# Fitting a nanobody to a HIT family protein

How can one binder suit both an oily surface and the charged residues beside it? This site on a HIT family protein offers isoleucines, phenylalanines and a proline alongside acidic side chains and lysines. Covering nonpolar groups is generally favorable, but any polar group that loses its water needs a new partner.

Target sequence: MATIFSRIIAGEIPCYKVAENDKFFAFLDINPLVKGHTLVVPKQEVDYIFDLSDEDLAAMHVFAKQVARAIEKAFPCKKVGEAVIGLEVPHAHIHLIPIQKESDMLFSNPKLKLSDEEFKSIAQAINSSL

Starting nanobody (VHH): QLQLQESGPGLVKPSETLSLTCTVSGGPVLKDGYRDGWIRQPPGKGLEWIGHITDKGSTSYNPSLENRVTISVDTSKNQFSLKLSSVTAADTAVYYCARLDLYHYYSLHRGQGTLVTVSS

Backbone model:
């Protein structure tokens, strides 16, 4: 059964797309910790990020760096935080989170409730800054 | 237990409007944390998102369809609806109503689907 991220990549489930290349896909987390919280996923359906080949793992991080740079341009932040967790969705993903302080990365924090219009605006701002 | 049930005509003539209704049970339409909408599967093709409506009543549509699509809600009947205007044979598909659950990280609940054939 295809994972929810595979279904998003395929266009079955809507998302707020940020960036894409032939192997990787980036879109906004719809339960974001902060505005600009973005997910980077491989198009290949692999559950555990460390089961990716060395080549694909490296390429995934290069793509994530490109997305992180765009996030920095679109949002004032001290840095973009990076986290890999992966217990909720069985599809490898990197969290990219524009942070001002370490506590912005606490996944137990309340999630933002953004409007559809806010999500669209954020995704466009990041995409325009690639 | 959440249930979504499609209803509407299975045959639509070209140039007319396809109209479907989704009846929701086990919870209200326009619930915070959910997006109610429609997906379809043309014969021999993958699933395609059509559009959704948020708990605030804002709509978002697939850009390839947006000029022809309207999604609306009737809270008194606990229903949401799809209208797709100016249909052609390319709009023949199995249509599913769906609810995206934002609290369960992109969990999607969908109905059984209903085949709509566009034919003269």
């Amino acid at each position: 059964m295809a994972t929810i991220f595979s279904r998003i990549i395929a266009g079955e489930i809507p998302c707020y797309k940020v960036a894409e290349n032939d192997k990787f896909f980036a879109f906004l987390d719809i339960n974001p910790l902060v505005k600009g919280h973005t997910l980077v996923v491989p198009k290949q359906e692999v559950d555990y990020i460390f089961d990716l080949s060395d080549e694909d793992l490296a390429a995934m991080h290069v793509f994530a760096k490109q997305v992180a740079r765009a996030i920095e341009k679109a949002f004032p932040c001290k840095k973009v935080g990076e986290a890999v967790i992966g217990l909720e969705v069985p599809h490898a993903h990197i969290h990219l989170i524009p942070i001002q302080k370490e506590s912005d990365m606490l996944f137990s924090n309340p999630k933002l409730k953004l409007s559809d219009e806010e999500f669209k605006s954020i995704a466009q701002a990041i995409n325009s800054s690639l | 237990q959440l249930q979504l049930q499609e209803s509407g005509p299975g045959l639509v003539k070209p140039s007319e409007t396809l109209s479907l209704t989704c009846t929701v049970s086990g919870g209200p339409v326009l619930k915070d944390g959910y997006r109610d909408g429609w997906i379809r599967q043309p014969p021999g093709k993958g699933l395609e998102w059509i559009g959704h409506i948020t708990d605030k009543g804002s709509t978002s549509y697939n850009p390839s369809l947006e000029n022809r699509v309207t999604i609306s809600v009737d809270t008194s009947k606990n229903q949401f609806s799809l209208k797709l205007s100016s249909v052609t044979a390319a709009d023949t598909a199995v249509y599913y109503c769906a609810r995206l659950d934002l609290y369960h990280y992109y969990s999607l609940h969908r109905g059984q689907g209903t085949l709509v054939t566009v034919s003269s």

All structures and binding effects described here come from computation, not from laboratory measurement. Residues are numbered sequentially along each chain, without an antibody numbering scheme. Every mutation is in the binder, and each mutant is compared with the parent sequence, the best design up to that point.

## CDR3 and the edge of CDR2

What does Y106F do? Binder Y106 rests against target I4, F5, I8, F27 and I30, and hydrogen bonds to the backbone of target L28 and I30.

Prediction: Affinity is lower, and the mutant has no reliable modelled pose. Phenylalanine keeps the ring but lacks the hydroxyl, which suggests that those hydrogen bonds help seat the loop.

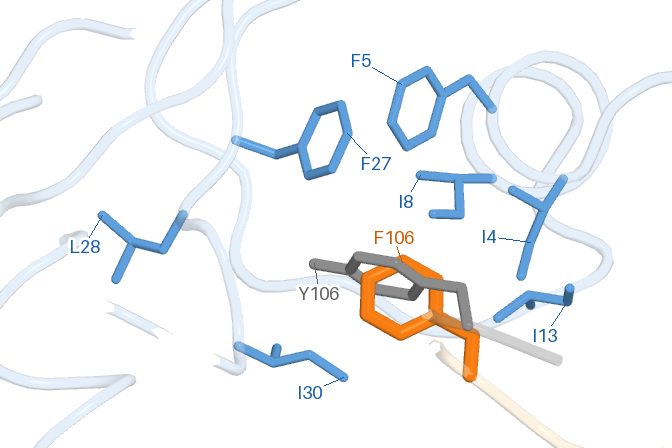
Y106F among target I4, F27, L28 and I30, with the old side chain gray, the new one orange and target residues blue. Each close-up shows one of several predicted models, with close polar atoms joined by dashes; the text follows the consensus of the predictions, so the two can differ.

How does S58Y fare in CDR2, where the serine only grazes target D116?

Prediction: This is a poorer predicted binder, and its placement is uncertain. A large ring may be hard to accommodate beside the aspartate.

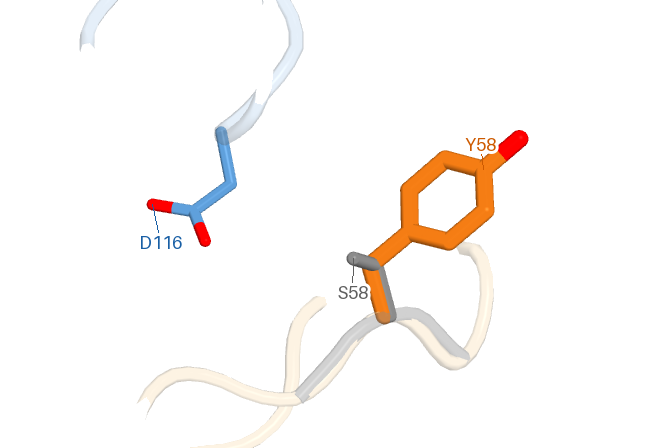
S58Y near target D116, overlaid on the parent's pose.

What about Y105N with L108E? Binder Y105 contacts target F5 and V89, while binder L108 leans on target I13.

Prediction: Predicted affinity falls, and no clear binding mode emerges. Both mutations put polar groups where nonpolar contacts were, so either could be responsible.

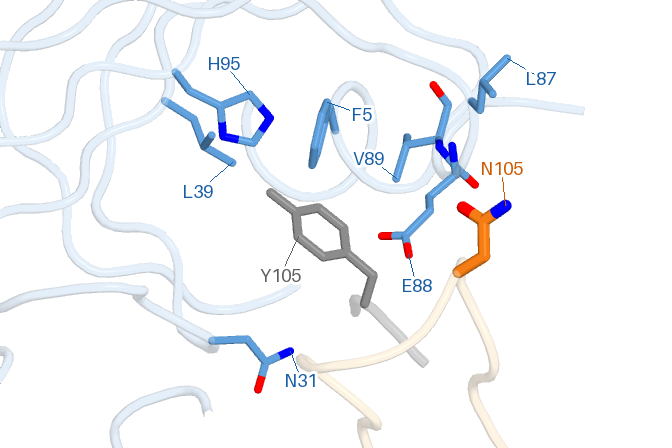
Y105N near target F5, E88 and V89, overlaid on the parent's pose.

What follows from pairing S60D with Y106R? Binder S60 lies at the fringe of target D116 and K120, and Y106 occupies the hydrophobic patch around target F27.

Prediction: The pair gives a poorer predicted binder with no dependable pose. Arginine's charge probably suits that patch badly, though the effect of S60D cannot be separated.

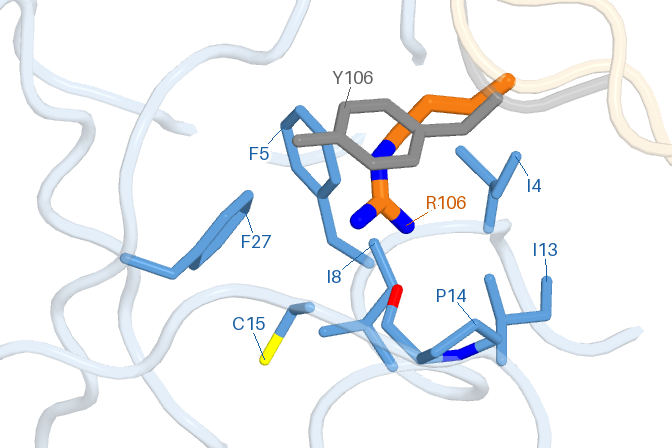
Y106R near target I4, I8 and F27, overlaid on the parent's pose.

How does CDR3 respond to L100P, which replaces a leucine touching target I13?

Prediction: Computed affinity is lower, and the complex is unresolved. Proline restricts the backbone and removes an amide hydrogen, so it may distort the base of the loop.

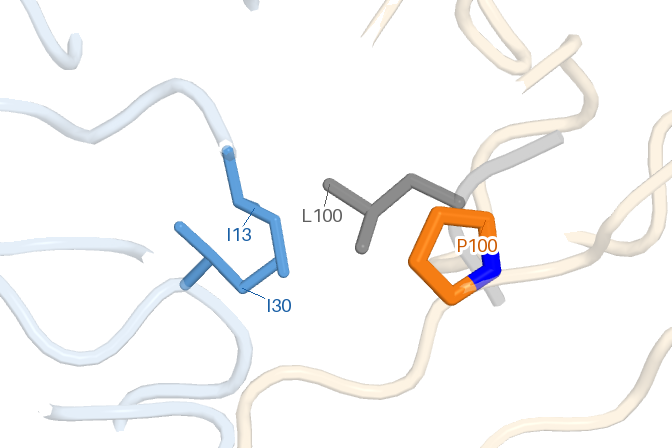
L100P beside target I13 and I30.

What happens with L102D and Y106S? Binder L102 touches target I30 and makes a backbone hydrogen bond to target N31, while Y106 covers the neighboring hydrophobic patch.

Prediction: Predicted affinity drops, with no trustworthy pose. Aspartate and serine offer little nonpolar surface and plausibly leave the patch uncovered.

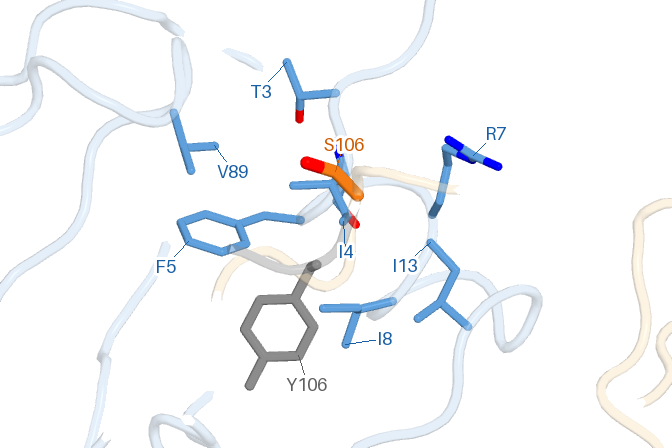
Y106S near target I4, F5 and I8, overlaid on the parent's pose.

And L100Y with Y105H? The leucine meets target I13, and the tyrosine meets target F5 and V89.

Prediction: The mutant is a poorer predicted binder and cannot be placed with confidence. Crowding at position 100 or a smaller, more polar ring at 105 could account for this.

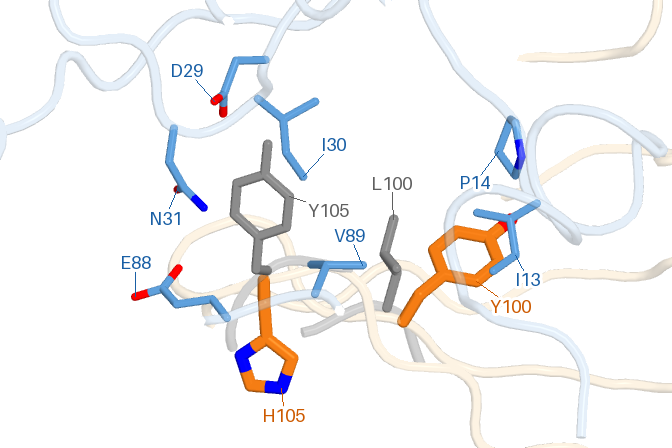
Y105H and L100Y with target I13, P14, E88 and V89.

Does L102I make a difference? The leucine sits against target I30, its backbone bonded to target N31.

Prediction: Predicted affinity is higher, and L102I enters the parent sequence. Isoleucine keeps the I30 contact but loses the hydrogen bond, so the contacts do not explain the gain. Branching nearer the backbone may favor a useful loop shape.

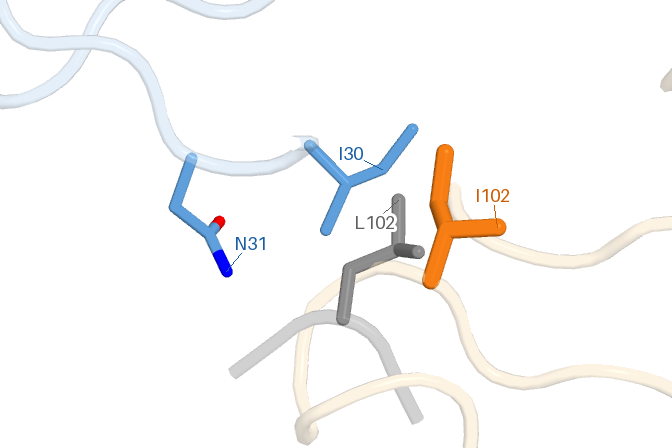
L102I beside target I30 and N31.

What is the effect of Y103A with Y105E? In this parent, binder Y103 lies against target K113, and binder Y105 touches and hydrogen bonds to target E88.

Prediction: Modelled affinity is lower, and the pose is unclear. Alanine gives up a ring, and glutamate could repel target E88. Either or both may matter.

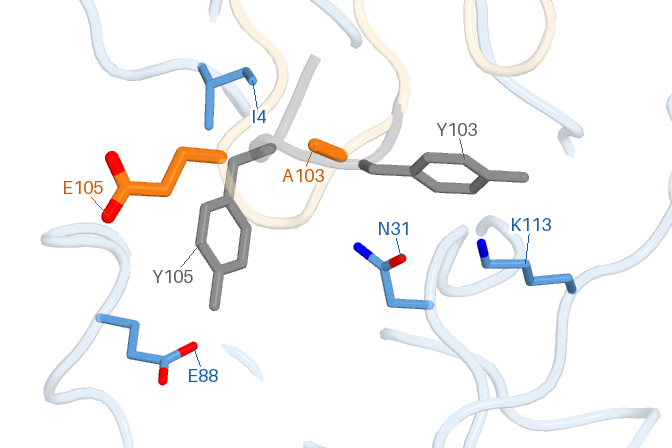
Y105E and Y103A with target I4, N31, E88 and K113.

## The loops around target D116 and K113

How do R35Y and T54S fare together? In CDR1, R35 hydrogen bonds to target Y16 and forms a salt bridge with target D116, which binder T54 also touches.

Prediction: This is a far better predicted binder, and both mutations carry forward. Y35 keeps a hydrogen bond to target Y16, both new residues contact target D116, and binder S60 gains hydrogen bonds to target D116 and K120. A closer fit of CDR2 may outweigh the lost salt bridge, but neither mutation can take sole credit.

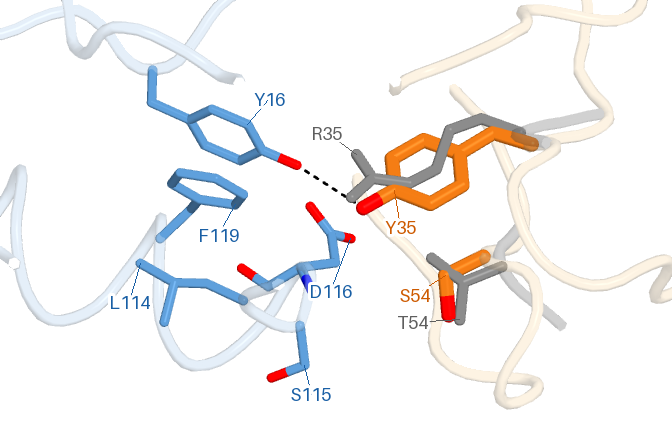
R35Y and T54S with target Y16, S115 and D116.

What about Y103Q with Y106L? Binder Y103 now contacts target K113 and bonds through its backbone to target N31. Binder Y106 covers target I13, P14 and I30.

Prediction: Predicted affinity is far lower, with no convincing pose. Losing two broad rings probably removes packing that glutamine and leucine cannot replace.

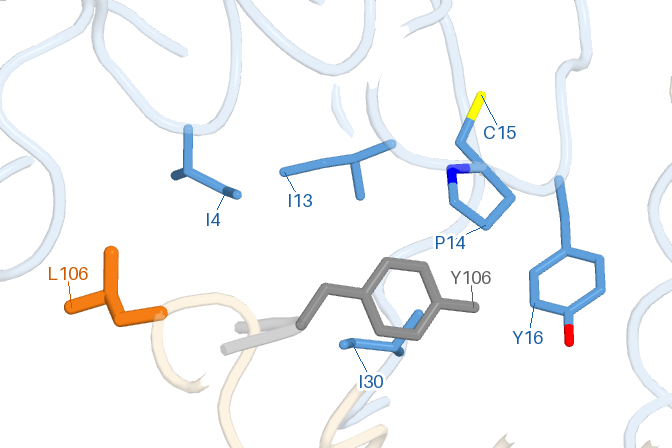
Y106L near target I13, P14 and I30, overlaid on the parent's pose.

What do the larger side chains of L100Y and Y103W do? Binder L100 now touches target P14, while Y103 meets target N31 and K113.

Prediction: The result is a much poorer predicted binder of uncertain orientation. There may be too little room for the added bulk. Both mutants containing L100Y fare worse, although neither tests it alone.

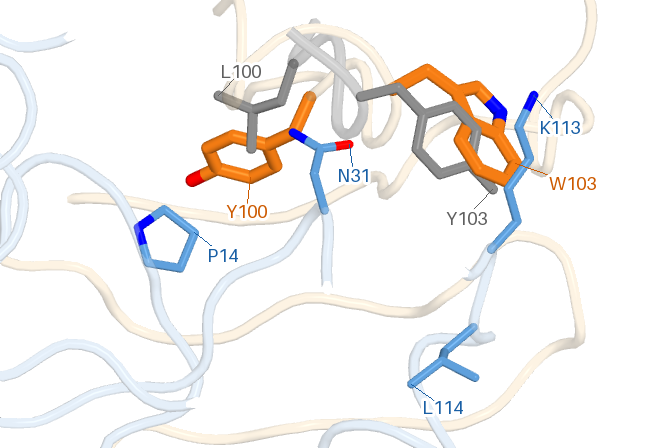
Y103W and L100Y with target P14, N31, K113 and L114.

What comes of Y35I with H104D? Binder Y35 hydrogen bonds to target Y16 and rests on target D116, whereas binder H104 has no persistent target contact.

Prediction: Computed affinity is far higher, and both mutations join the parent sequence. I35 still touches target D116, D104 just brushes target I30, and the pose shifts. Binder S54 gains a hydrogen bond to target E117 and binder K56 settles against it, though binder D55 brings a like charge close.

The shift also costs binder H52 its contact with target P14, and breaks the hydrogen bonds from binder S60 to target D116 and from binder Y105 to target E88. The gain probably reflects the whole rearrangement and cannot be assigned to one mutation.

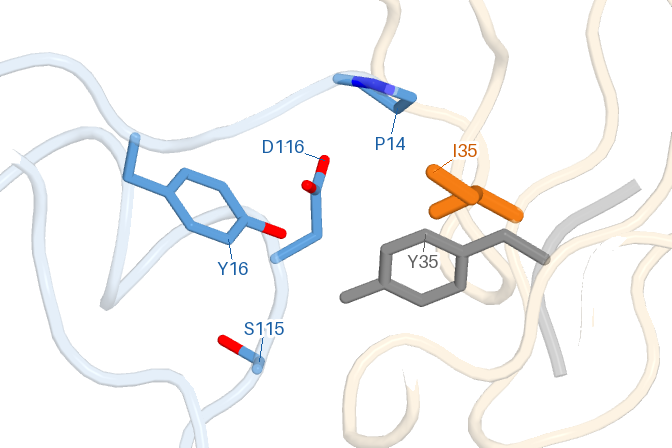
Y35I with target P14, Y16, S115 and D116.

How does K56H with Y103D compare? Binder K56 contacts target E117. Binder Y103 now nestles against target K113, L114 and F119, hydrogen bonds to the L114 backbone, and retains its own backbone bond to target N31.

Prediction: Predicted affinity is much lower. H56 touches and hydrogen bonds to target E117, while D103 keeps the N31 bond and forms a salt bridge with target K113. Binder I102 trades target S115 for D116 and F119. The new polar contacts apparently cannot make up for the tyrosine's packing and its bond to L114, though K56H may contribute.

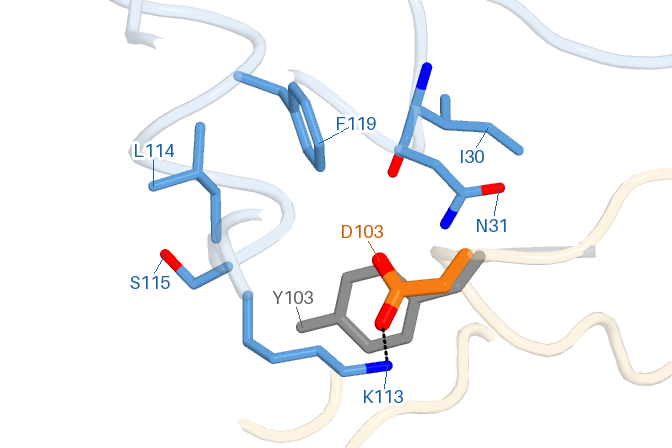
Y103D with target N31, K113, L114 and F119.

What happens with I35N and Y105L? Binder I35 touches target D116, and Y105 now spans target I4, I8, I13, F27 and I30.

Prediction: The mutant is a poorer predicted binder. N35 only skims target Y16 and D116, and L105 keeps target I4, I8 and I30 but misses I13 and F27. Binder I102 moves from target S115 to F119, which binder Y103 no longer touches. Thinner packing at either mutated position is a plausible cause.

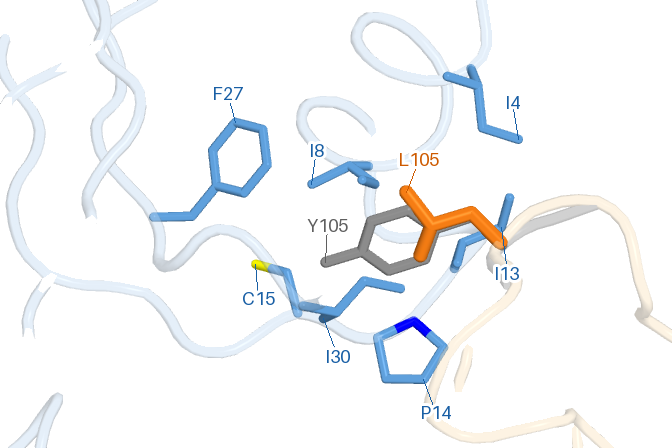
Y105L among target I4, I8, I13, F27 and I30.

## CDR2 along the target helix

What do K56S and S60N do? The lysine lies against target E117, and the serine hydrogen bonds to target K120.

Prediction: Modelled affinity is far lower. Neither new residue holds a lasting contact, binder S54 loses its bond to target E117, and binder D55 is no longer near that glutamate. CDR2 seems to loosen from the helix.

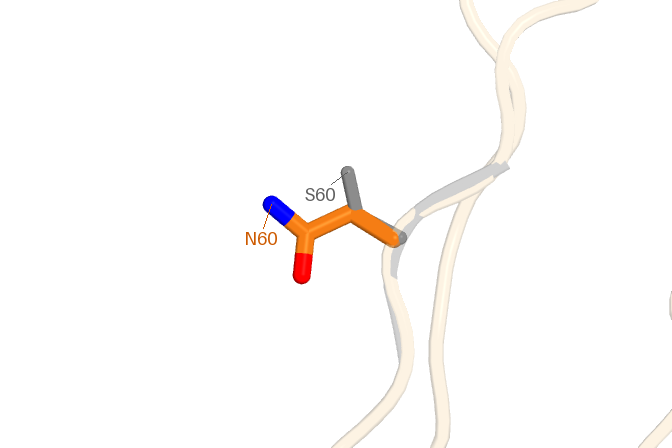
S60N with the parent binder overlaid on the mutant's pose, and no target residue near enough to draw.

And S60R alone, replacing the serine that hydrogen bonds to target K120?

Prediction: This is a far poorer predicted binder, without a reliable pose. Arginine is long and positively charged, so it may both crowd the helix and repel the lysine.

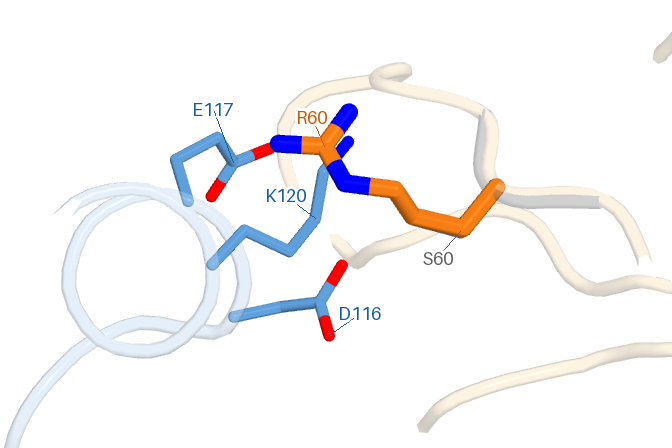
S60R near target D116, E117 and K120, overlaid on the parent's pose.

## What this target wants from a binder

The best design carries R35I, T54S, L102I and H104D, and its predicted affinity is far higher than that of the starting nanobody. Its interface is modelled with confidence.

Final sequence: QLQLQESGPGLVKPSETLSLTCTVSGGPVLKDGYIDGWIRQPPGKGLEWIGHISDKGSTSYNPSLENRVTISVDTSKNQFSLKLSSVTAADTAVYYCARLDIYDYYSLHRGQGTLVTVSS

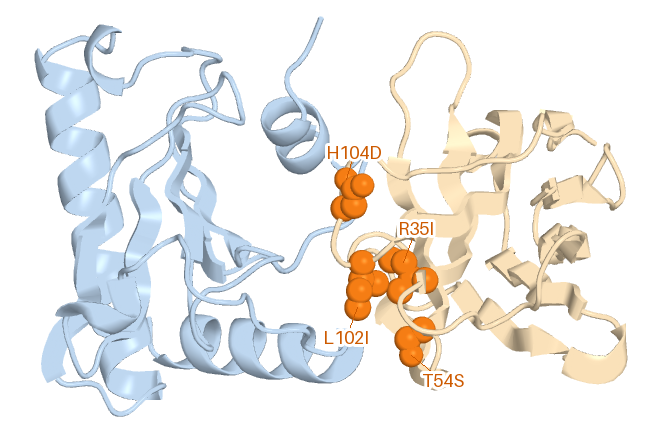
The final complex, with the target pale blue, the binder pale orange and side chains that differ from the start as orange spheres.

The predictions favor tyrosines in CDR3. Binder Y105 covers the hydrophobic patch of target I4, I8, I13, F27 and I30, while Y103 combines packing on target K113, L114 and F119 with hydrogen bonds. Binder Y106 ends up touching only target I4, yet every mutant replacing it fares worse in the earlier parents. Aliphatic residues suit the surrounding positions: binder L100 against target P14, I102 against target S115, and I35 against target D116.

Along the charged helix, the predictions favor compact hydrogen bonding groups. Binder H52 pairs with target D116, S54 and S58 with target E117, and S60 and the T59 backbone with target K120. The framework adds contacts that no mutant tests: L47 meets target E12, and W49 rests on target P14 and bonds backbone to backbone with target G11.

The predictions argue against bulky residues at binder positions 58 and 60, proline at 100, and small or charged replacements for the CDR3 tyrosines at 103, 105 and 106, though much of that evidence comes from paired mutations. Despite the target's charges, close packing and well-placed hydrogen bonds appear to count for more than salt bridges.